# Mutating a minibinder against a DUF1330 protein

The target is a DUF1330 domain-containing protein from Actinomycetes, possibly one domain of a longer chain.

Target sequence: MHYVIFTRTDQTPDAELGHYLANVGATLDPFYGRLLTFGEPERLEGETRYTRTALLEFPTEDDARAWYRSPAYQELVHWRTQALGHSVDINLLTGAAA

Starting minibinder, 73 residues: QSEEEALEIVREAVDRVLEENPEFSISENAKQFIILSIMEAIRLLKQNGAAGAFTEDELYPIIKDILERKAAQ

Predicted structure:
């Protein structure tokens, strides 16, 4: 499996993400993406306070890349970028074998 | 009302709206992100001084209105 990790550190009011969160789920469906978790992570070690972390799962890295570049998701990227001001990190990772 | 209790109430309210209004046909992914959007709205309301716990009956009309607006889009 392949994973997309979304993290942010900003204090932007959560309501400004409402449109993005209400619409992003439909963009995952053609690429077989699945939301595994979303929330405020508990800091076990380190100095950085992350305010939100999301973890998405995809069957292949090509599915994850195609999703990220899809027109439907990229429209939401523009909205999200305006709401959050570029304080988001998005990374693609390959899962270890079971 | 803990965040875990609030989340369960929101999930139950969304499930009830979808069951009672089958015209709102959404995928499981769309449902999960709507639940997260509602949780963010609740957090904002509490930050702005909204009192108390939210019940399923209070959330039902709010959730229904959200889904009706998306259907009209």
């Amino acid at each position: 499996m392949h994973y997309v990790i979304f993290t942010r550190t900003d204090q932007t009011p959560d309501a400004e993400l409402g449109h993005y969160l209400a619409n992003v789920g439909a963009t995952l469906d053609p690429f077989y993406g699945r939301l595994l978790t979303f929330g405020e992570p508990e800091r076990l070690e380190g100095e950085t306070r992350y305010t939100r972390t999301a973890l998405l799962e995809f069957p292949t890295e090509d599915d994850a890349r195609a999703w990220y570049r899809s027109p439907a998701y990229q429209e939401l990227v523009h909205w999200r970028t305006q709401a959050l001001g570029h304080s988001v990190d998005i990374n693609l990772l390959t899962g270890a074998a079971a | 009302q803990s965040e875990e209790e609030a989340l369960e109430i929101v999930r139950e309210a969304v499930d009830r709206v979808l069951e009672e209004n089958p015209e709102f046909s959404i995928s499981e992914n769309a449902k999960q992100f709507i639940i997260l959007s509602i949780m963010e709205a609740i957090r904002l309301l509490k930050q702005n001084g909204a009192a108390g716990a939210f019940t399923e009956d209070e959330l039902y009309p709010i959730i229904k209105d959200i889904l009706e607006r998306k259907a009209a889009q």

The target's site combines a helical stretch from D14 to D29, strand residues R34, L35, F38 and L56, and loop residues P13 and G33. The binder meets it mainly through helix 2. All structures and binding effects here are computed predictions, not measurements.

Each variant is made from and compared with the parent, the best design so far. Mutated positions belong to the binder, and target residues are labelled as such.

## Variant 1: E to K at position 12, S to Y at position 37

E12, in helix 1, has no lasting target contact. S37, in helix 2, only grazes target G18, L21 and A22. Would you expect these mutations to destabilise the complex?

Prediction: No, the complex is likely stabilised, and this becomes the parent.

Y37 packs against target G18 and L21, while K12 makes no lasting contact. The ring plausibly fills space over the glycine, though neither mutation is tested alone.

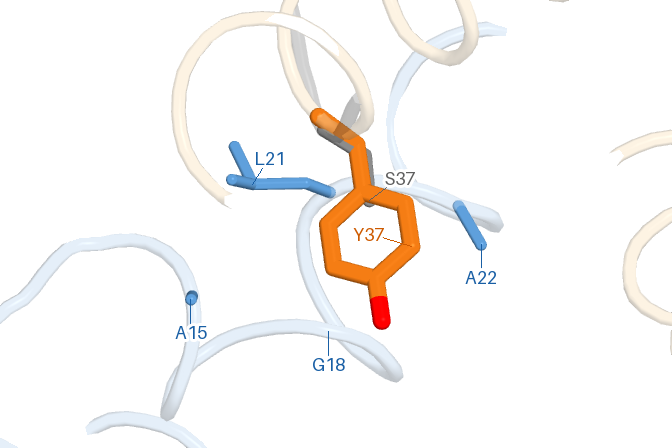
S to Y at position 37 near target G18 and L21, with the old side chain gray, the new one orange and target residues blue. Only one of the repeated predictions is pictured each time, with dashes for its possible hydrogen bonds; the discussion ignores those that don't recur across predictions.

## Variant 2: Y to L at position 37, A to G at 41, I to M at 66

Y37 rests on target G18 and L21. Neither A41 (helix 2) nor I66 (helix 3) steadily touches the target. How do these mutations alter the interaction?

Prediction: They leave it about the same, so the parent stays.

L37 lies against target L21 and A22, and the other two remain out of contact. Leucine appears to be a workable nonpolar substitute here.

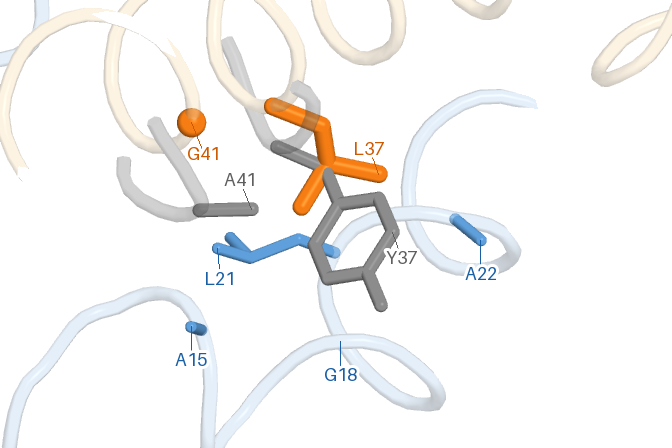
Y to L at position 37 and A to G at 41, with target G18, L21 and A22.

## Variant 3: N to D at position 29, F to L at 33

Both sit in helix 2. N29 packs against target G25 and L28 and hydrogen-bonds to target D29 and the G33 backbone. F33 nestles among target L21, V24, G25, L28 and L35. Is this variant a poorer binder?

Prediction: Yes, far poorer.

No reliable pose emerges. Aspartate cannot donate the amide's hydrogen bonds and would face a like charge, while leucine offers less surface than phenylalanine. Either could be responsible.

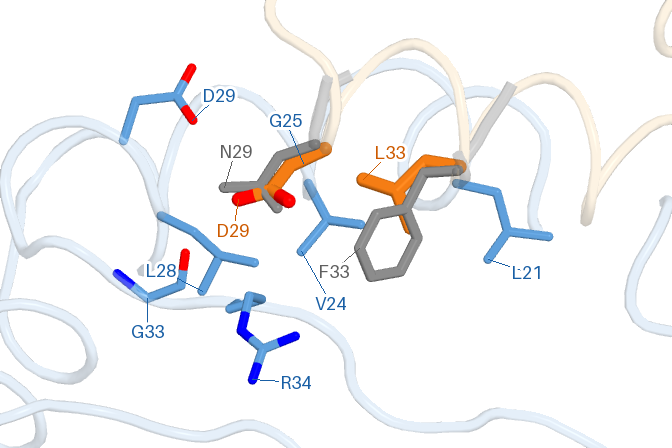
F to L at position 33 and N to D at 29, overlaid on the parent's pose near target L21, L28 and D29.

## Variant 4: F to V at position 33, Y to F at 37

F33 occupies the nonpolar patch around target L21 and L35, and Y37 covers target G18 and L21. Do these mutations improve recognition of the target?

Prediction: No, recognition worsens.

The binder's placement becomes uncertain. Losing the ring at 33 seems more disruptive than losing the hydroxyl at 37, but the effects are not separated.

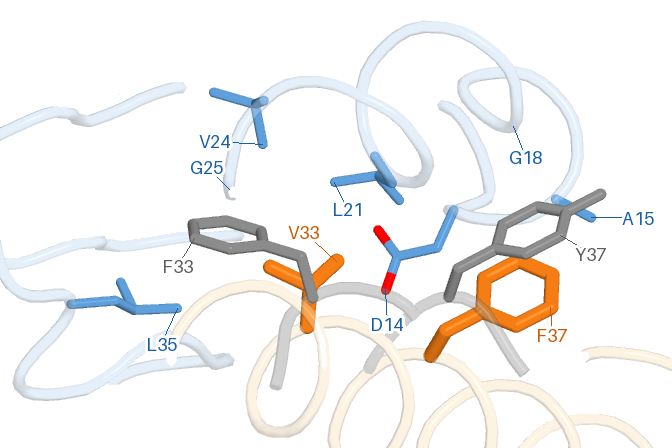
F to V at position 33 and Y to F at 37, with target G18, L21 and V24.

## Variant 5: A to S at position 30, Q to T at 32, L to Y at 44

Along helix 2, A30 brushes target G25 and A26, Q32 brushes target L35, and L44 rests on target P13. Would you expect these mutations to destabilise the complex?

Prediction: No, it is likely stabilised, giving a new parent.

S30 remains a glancing contact, T32 packs against target L35, and Y44 lies on target P13. Aromatic rings often stack well on proline, but any of the three mutations could contribute.

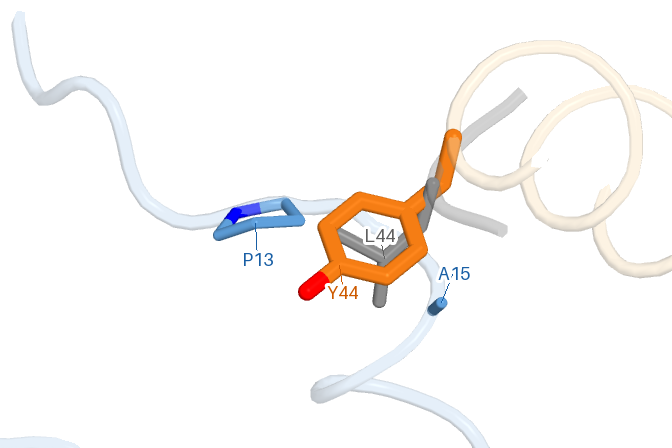
L to Y at position 44, with target P13 and A15.

## Variant 6: N to H at position 29, F to Y at 33, K to F at 70

N29 bonds to target D29 and G33, and F33 fills the nonpolar patch. K70, in helix 3, touches target A22 and hydrogen-bonds to its backbone. How does the interaction change?

Prediction: It is greatly diminished.

The model finds no dependable pose. Histidine may fit the asparagine's partners badly, tyrosine brings a hydroxyl into nonpolar surroundings, and phenylalanine cannot make lysine's hydrogen bond.

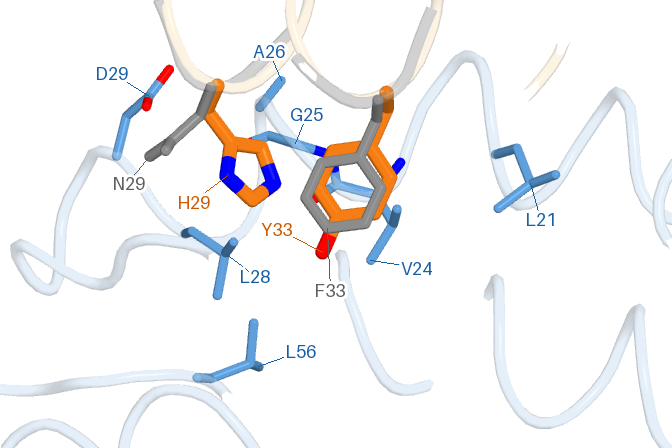
F to Y at position 33 and N to H at 29, overlaid on the parent's pose near target L21, L28 and D29.

## Variant 7: F to I at position 33, Q to V at 73

F33 spans the patch from target L21 to L35. Q73, at the binder's tail, hydrogen-bonds to target N23. Is this variant a poorer binder?

Prediction: Yes, it is poorer.

I33 keeps only target L35, and V73 touches target H19 instead of bonding to N23. Binder Y37 moves from target G18 toward D14. Isoleucine probably underfills the patch, and the lost hydrogen bond may add to the cost.

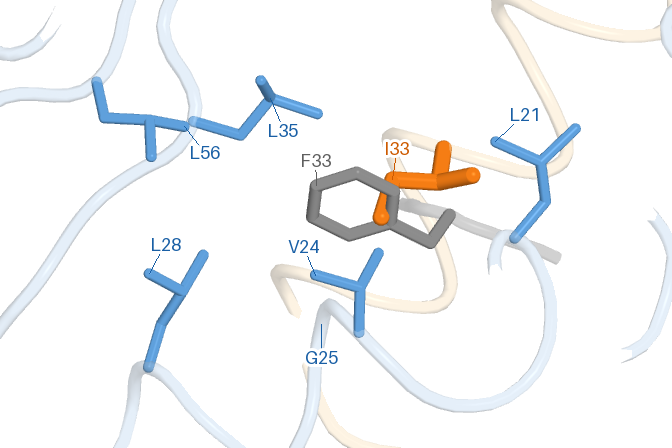
F to I at position 33, with target L21, V24, L28 and L35.

## Variant 8: S to F at position 30, F to Y at 33, Y to V at 37

S30 skims target G25 and A26, F33 sits in its patch, and Y37 covers target A15, G18 and L21. Does recognition improve?

Prediction: No, it is essentially unaffected, and the parent stays.

The binder shifts. F30 meets target A22, Y33 meets target L21 and F38, and V37 loses steady contact. Binder S27 and N29 release target D29, and N29 bonds to the target L35 backbone. The new contacts may offset the losses.

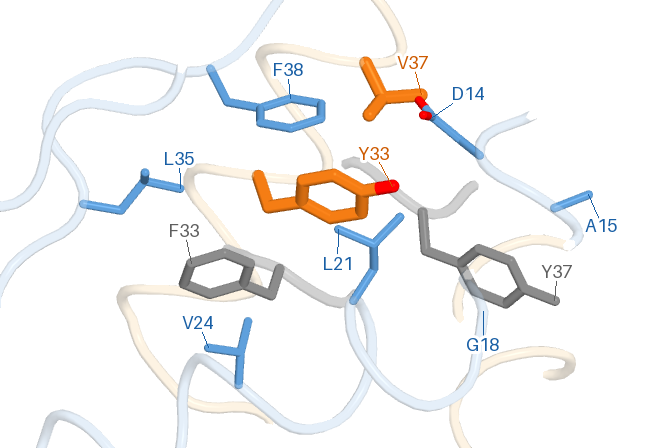
F to Y at position 33 and Y to V at 37, with target G18, L21 and F38.

## Variant 9: L to I at position 36

L36, in helix 2, leans on target strand residues L35 and F38. Would you expect this mutation to destabilise the complex?

Prediction: No, it is likely stabilised, and the variant becomes the parent.

I36 keeps only target F38, while binder Y44 gains target A15. Isoleucine's shape may let the helix settle better, though the contacts do not fully explain the gain.

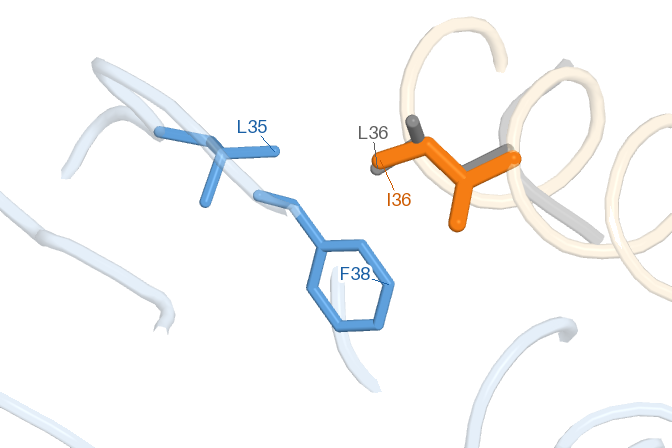
L to I at position 36, with target L35 and F38.

## Variant 10: F to V at position 33, E to F at 40

F33 fills the nonpolar patch. E40, in helix 2, touches the like-charged target D14 and forms a salt bridge with target R52. How is the interaction altered?

Prediction: It is sharply diminished.

V33 reaches only target L21 and V24. F40 contacts target D14, F38, G39 and R52, but binder Y44 leaves target P13 and A15. An underfilled patch and added bulk at 40 may both unseat the helix.

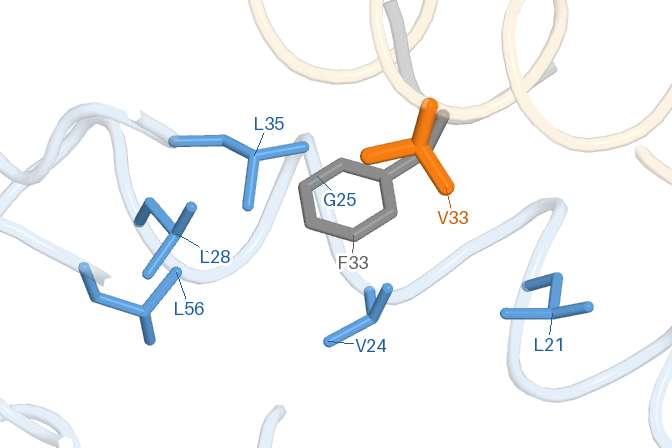
F to V at position 33, with target L21, V24, L28 and L35.

## Variant 11: F to I at position 33

F33 contacts target L21, V24, G25, L28 and L35. With only this mutation, is the variant a poorer binder?

Prediction: Yes, much poorer.

No trustworthy pose remains. The loss belongs to position 33 alone, suggesting that nonpolar character is insufficient without the reach of a flat ring.

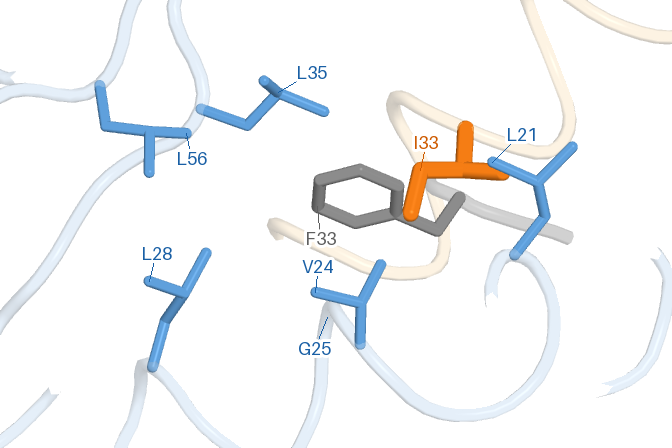
F to I at position 33, with target L21, G25, L28 and L35.

## Variant 12: I to V at position 36, Y to I at 37, Y to F at 44

I36 touches target F38, Y37 covers target A15, G18 and L21, and Y44 rests on target P13 and A15. Do these mutations improve recognition?

Prediction: No, it worsens greatly.

V36 retains target F38, I37 keeps only target L21, and F44 loses steady contact. Binder F33 also loses target L21, and S30 its bond to the target A26 backbone. Trimming three side chains together probably loosens the helix.

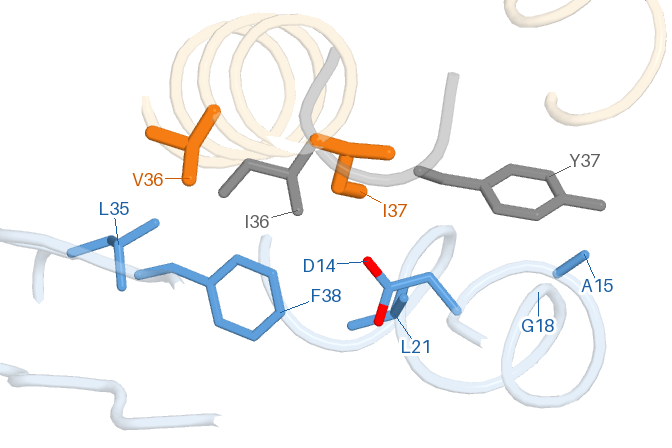
Y to I at position 37 and I to V at 36, with target G18, L21 and F38.

## Variant 13: N to D at position 29, I to L at 36

N29 hydrogen-bonds to target D29 and the G33 backbone, and I36 packs against target F38. Would you expect these mutations to destabilise the complex?

Prediction: Yes, it is likely severely destabilised.

The pose is no longer well defined. Earlier parents accommodate L36, so suspicion falls mainly on the new aspartate, which would repel target D29.

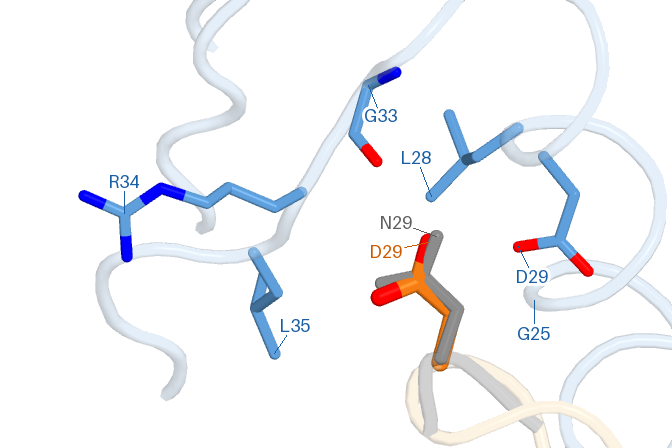
N to D at position 29, overlaid on the parent's pose near target D29 and G33.

## Variant 14: E to A at position 40, A to V at 41

E40 pairs with target R52 but lies against the negative target D14. A41 grazes target A15. How does the interaction change?

Prediction: It is enhanced, making this the parent.

A40 still touches target D14, and V41 only grazes target A15. Removing the repulsion may outweigh losing the salt bridge, although valine could also contribute.

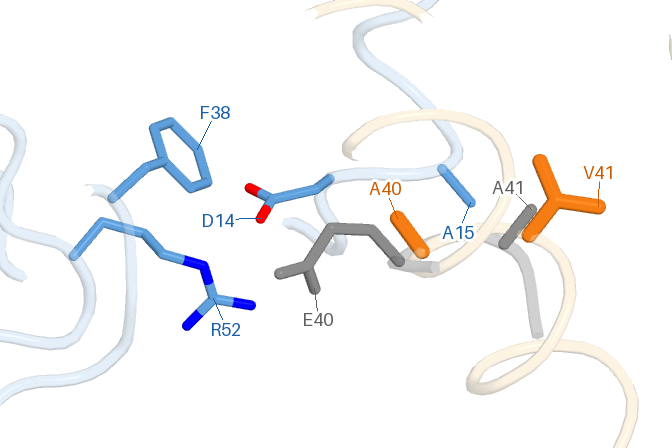
E to A at position 40 and A to V at 41, with target D14, A15 and R52.

## Variant 15: F to R at position 33, Y to F at 44

F33 sits in the nonpolar patch, and Y44 lies over target P13 and A15. Is this variant a poorer binder?

Prediction: Yes, by a wide margin.

The binder has no reliable placement. Burying arginine's charge among leucines and valine is probably costly, and the role of F44 is unresolved.

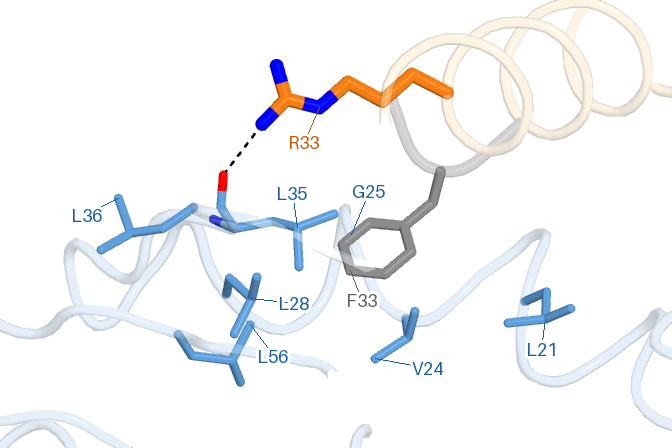
F to R at position 33, with target L21, V24, L28 and L35.

## Variant 16: F to V at position 33, K to R at 70

F33 bridges the target's helix and strand, while K70 touches target A22. Does recognition improve?

Prediction: No, it becomes far worse.

R70 keeps its contact and hydrogen-bonds to the target A22 backbone, but V33 loses target G25, L28 and L35. New contacts from binder N29, T32 and I34 apparently cannot replace the ring.

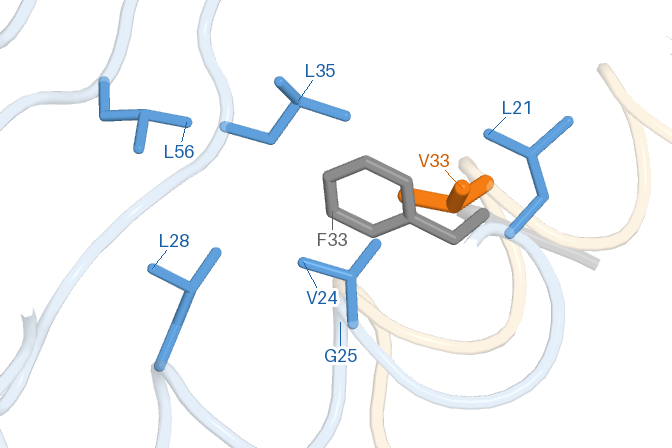
F to V at position 33, with target L21, V24, G25 and L28.

## Variant 17: N to V at position 29

N29 packs against target G25 and L28 and bonds to target D29 and G33. Would you expect this mutation to destabilise the complex?

Prediction: Yes, it is likely destabilised.

V29 touches only target G25, which binder S30 now also contacts. Valine's side chain cannot hydrogen-bond, so this isolated change points to the value of the amide.

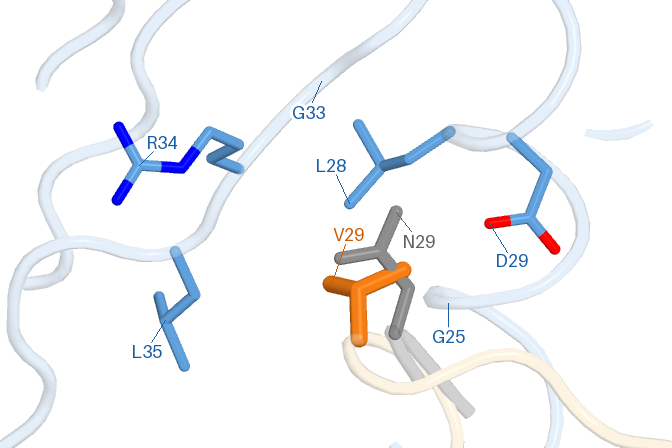
N to V at position 29, with target G25, L28, D29 and G33.

## Variant 18: V to T at position 10

V10, in helix 1, makes no lasting target contact. How does this mutation alter the interaction?

Prediction: It is essentially unaltered, so the parent stays.

T10 also stays off the interface, which probably explains why this similarly sized side chain is tolerated.

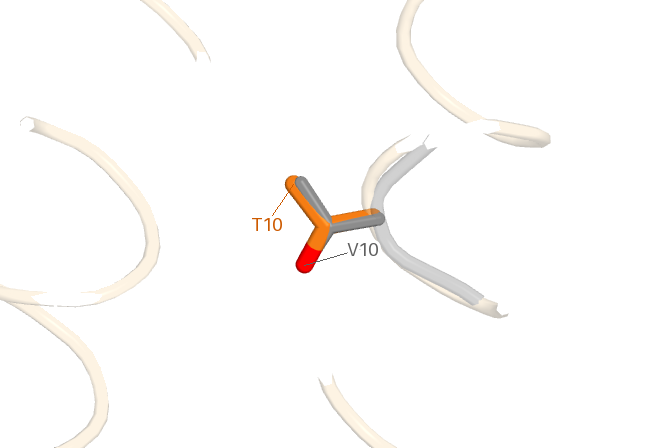
V to T at position 10, with no target residue near enough to draw.

## The resulting design

Variant 14 is the best overall, carrying the mutations of variants 1, 5, 9 and 14. It is predicted to bind far better than the start, with a confidently modelled interface.

Final sequence: QSEEEALEIVRKAVDRVLEENPEFSISENSKTFIIIYIMAVIRYLKQNGAAGAFTEDELYPIIKDILERKAAQ

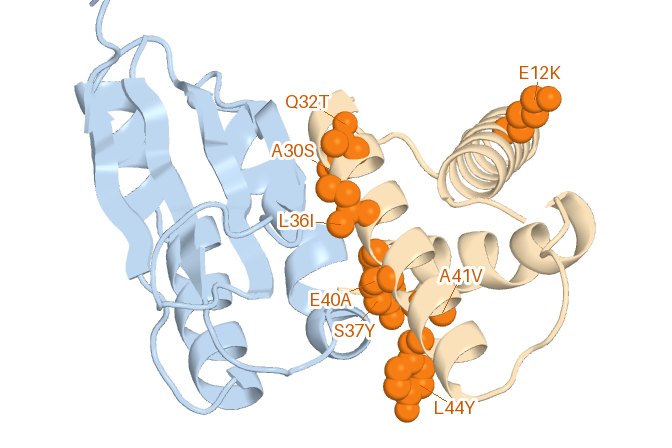
The final complex, with the target pale blue, the binder pale orange and side chains that differ from the start as orange spheres.

## What this target wants

The predictions favor phenylalanine at binder position 33, against target L21, V24, G25, L28 and L35, and asparagine at 29, bonding to target D29 and the G33 backbone. Every variant with a nonaromatic residue at 33 fares worse, and tyrosine holds even only in a shifted pose with other mutations.

Further along helix 2, they favor isoleucine at 36 against target F38. Tyrosine at 37 over target A15, G18 and L21, tyrosine at 44 over target P13 and A15, and small, neutral alanine at 40 beside target D14 also suit the site, though each arrives with other mutations. At the rim, binder S27, S30 and Q73 hydrogen-bond to target D29, A26 and N23 respectively, and K70 rests on target A22.

The predictions argue against removing the ring at 33, replacing the amide at 29, trimming 36, 37 and 44 together, and placing negative charge beside target D29 or D14.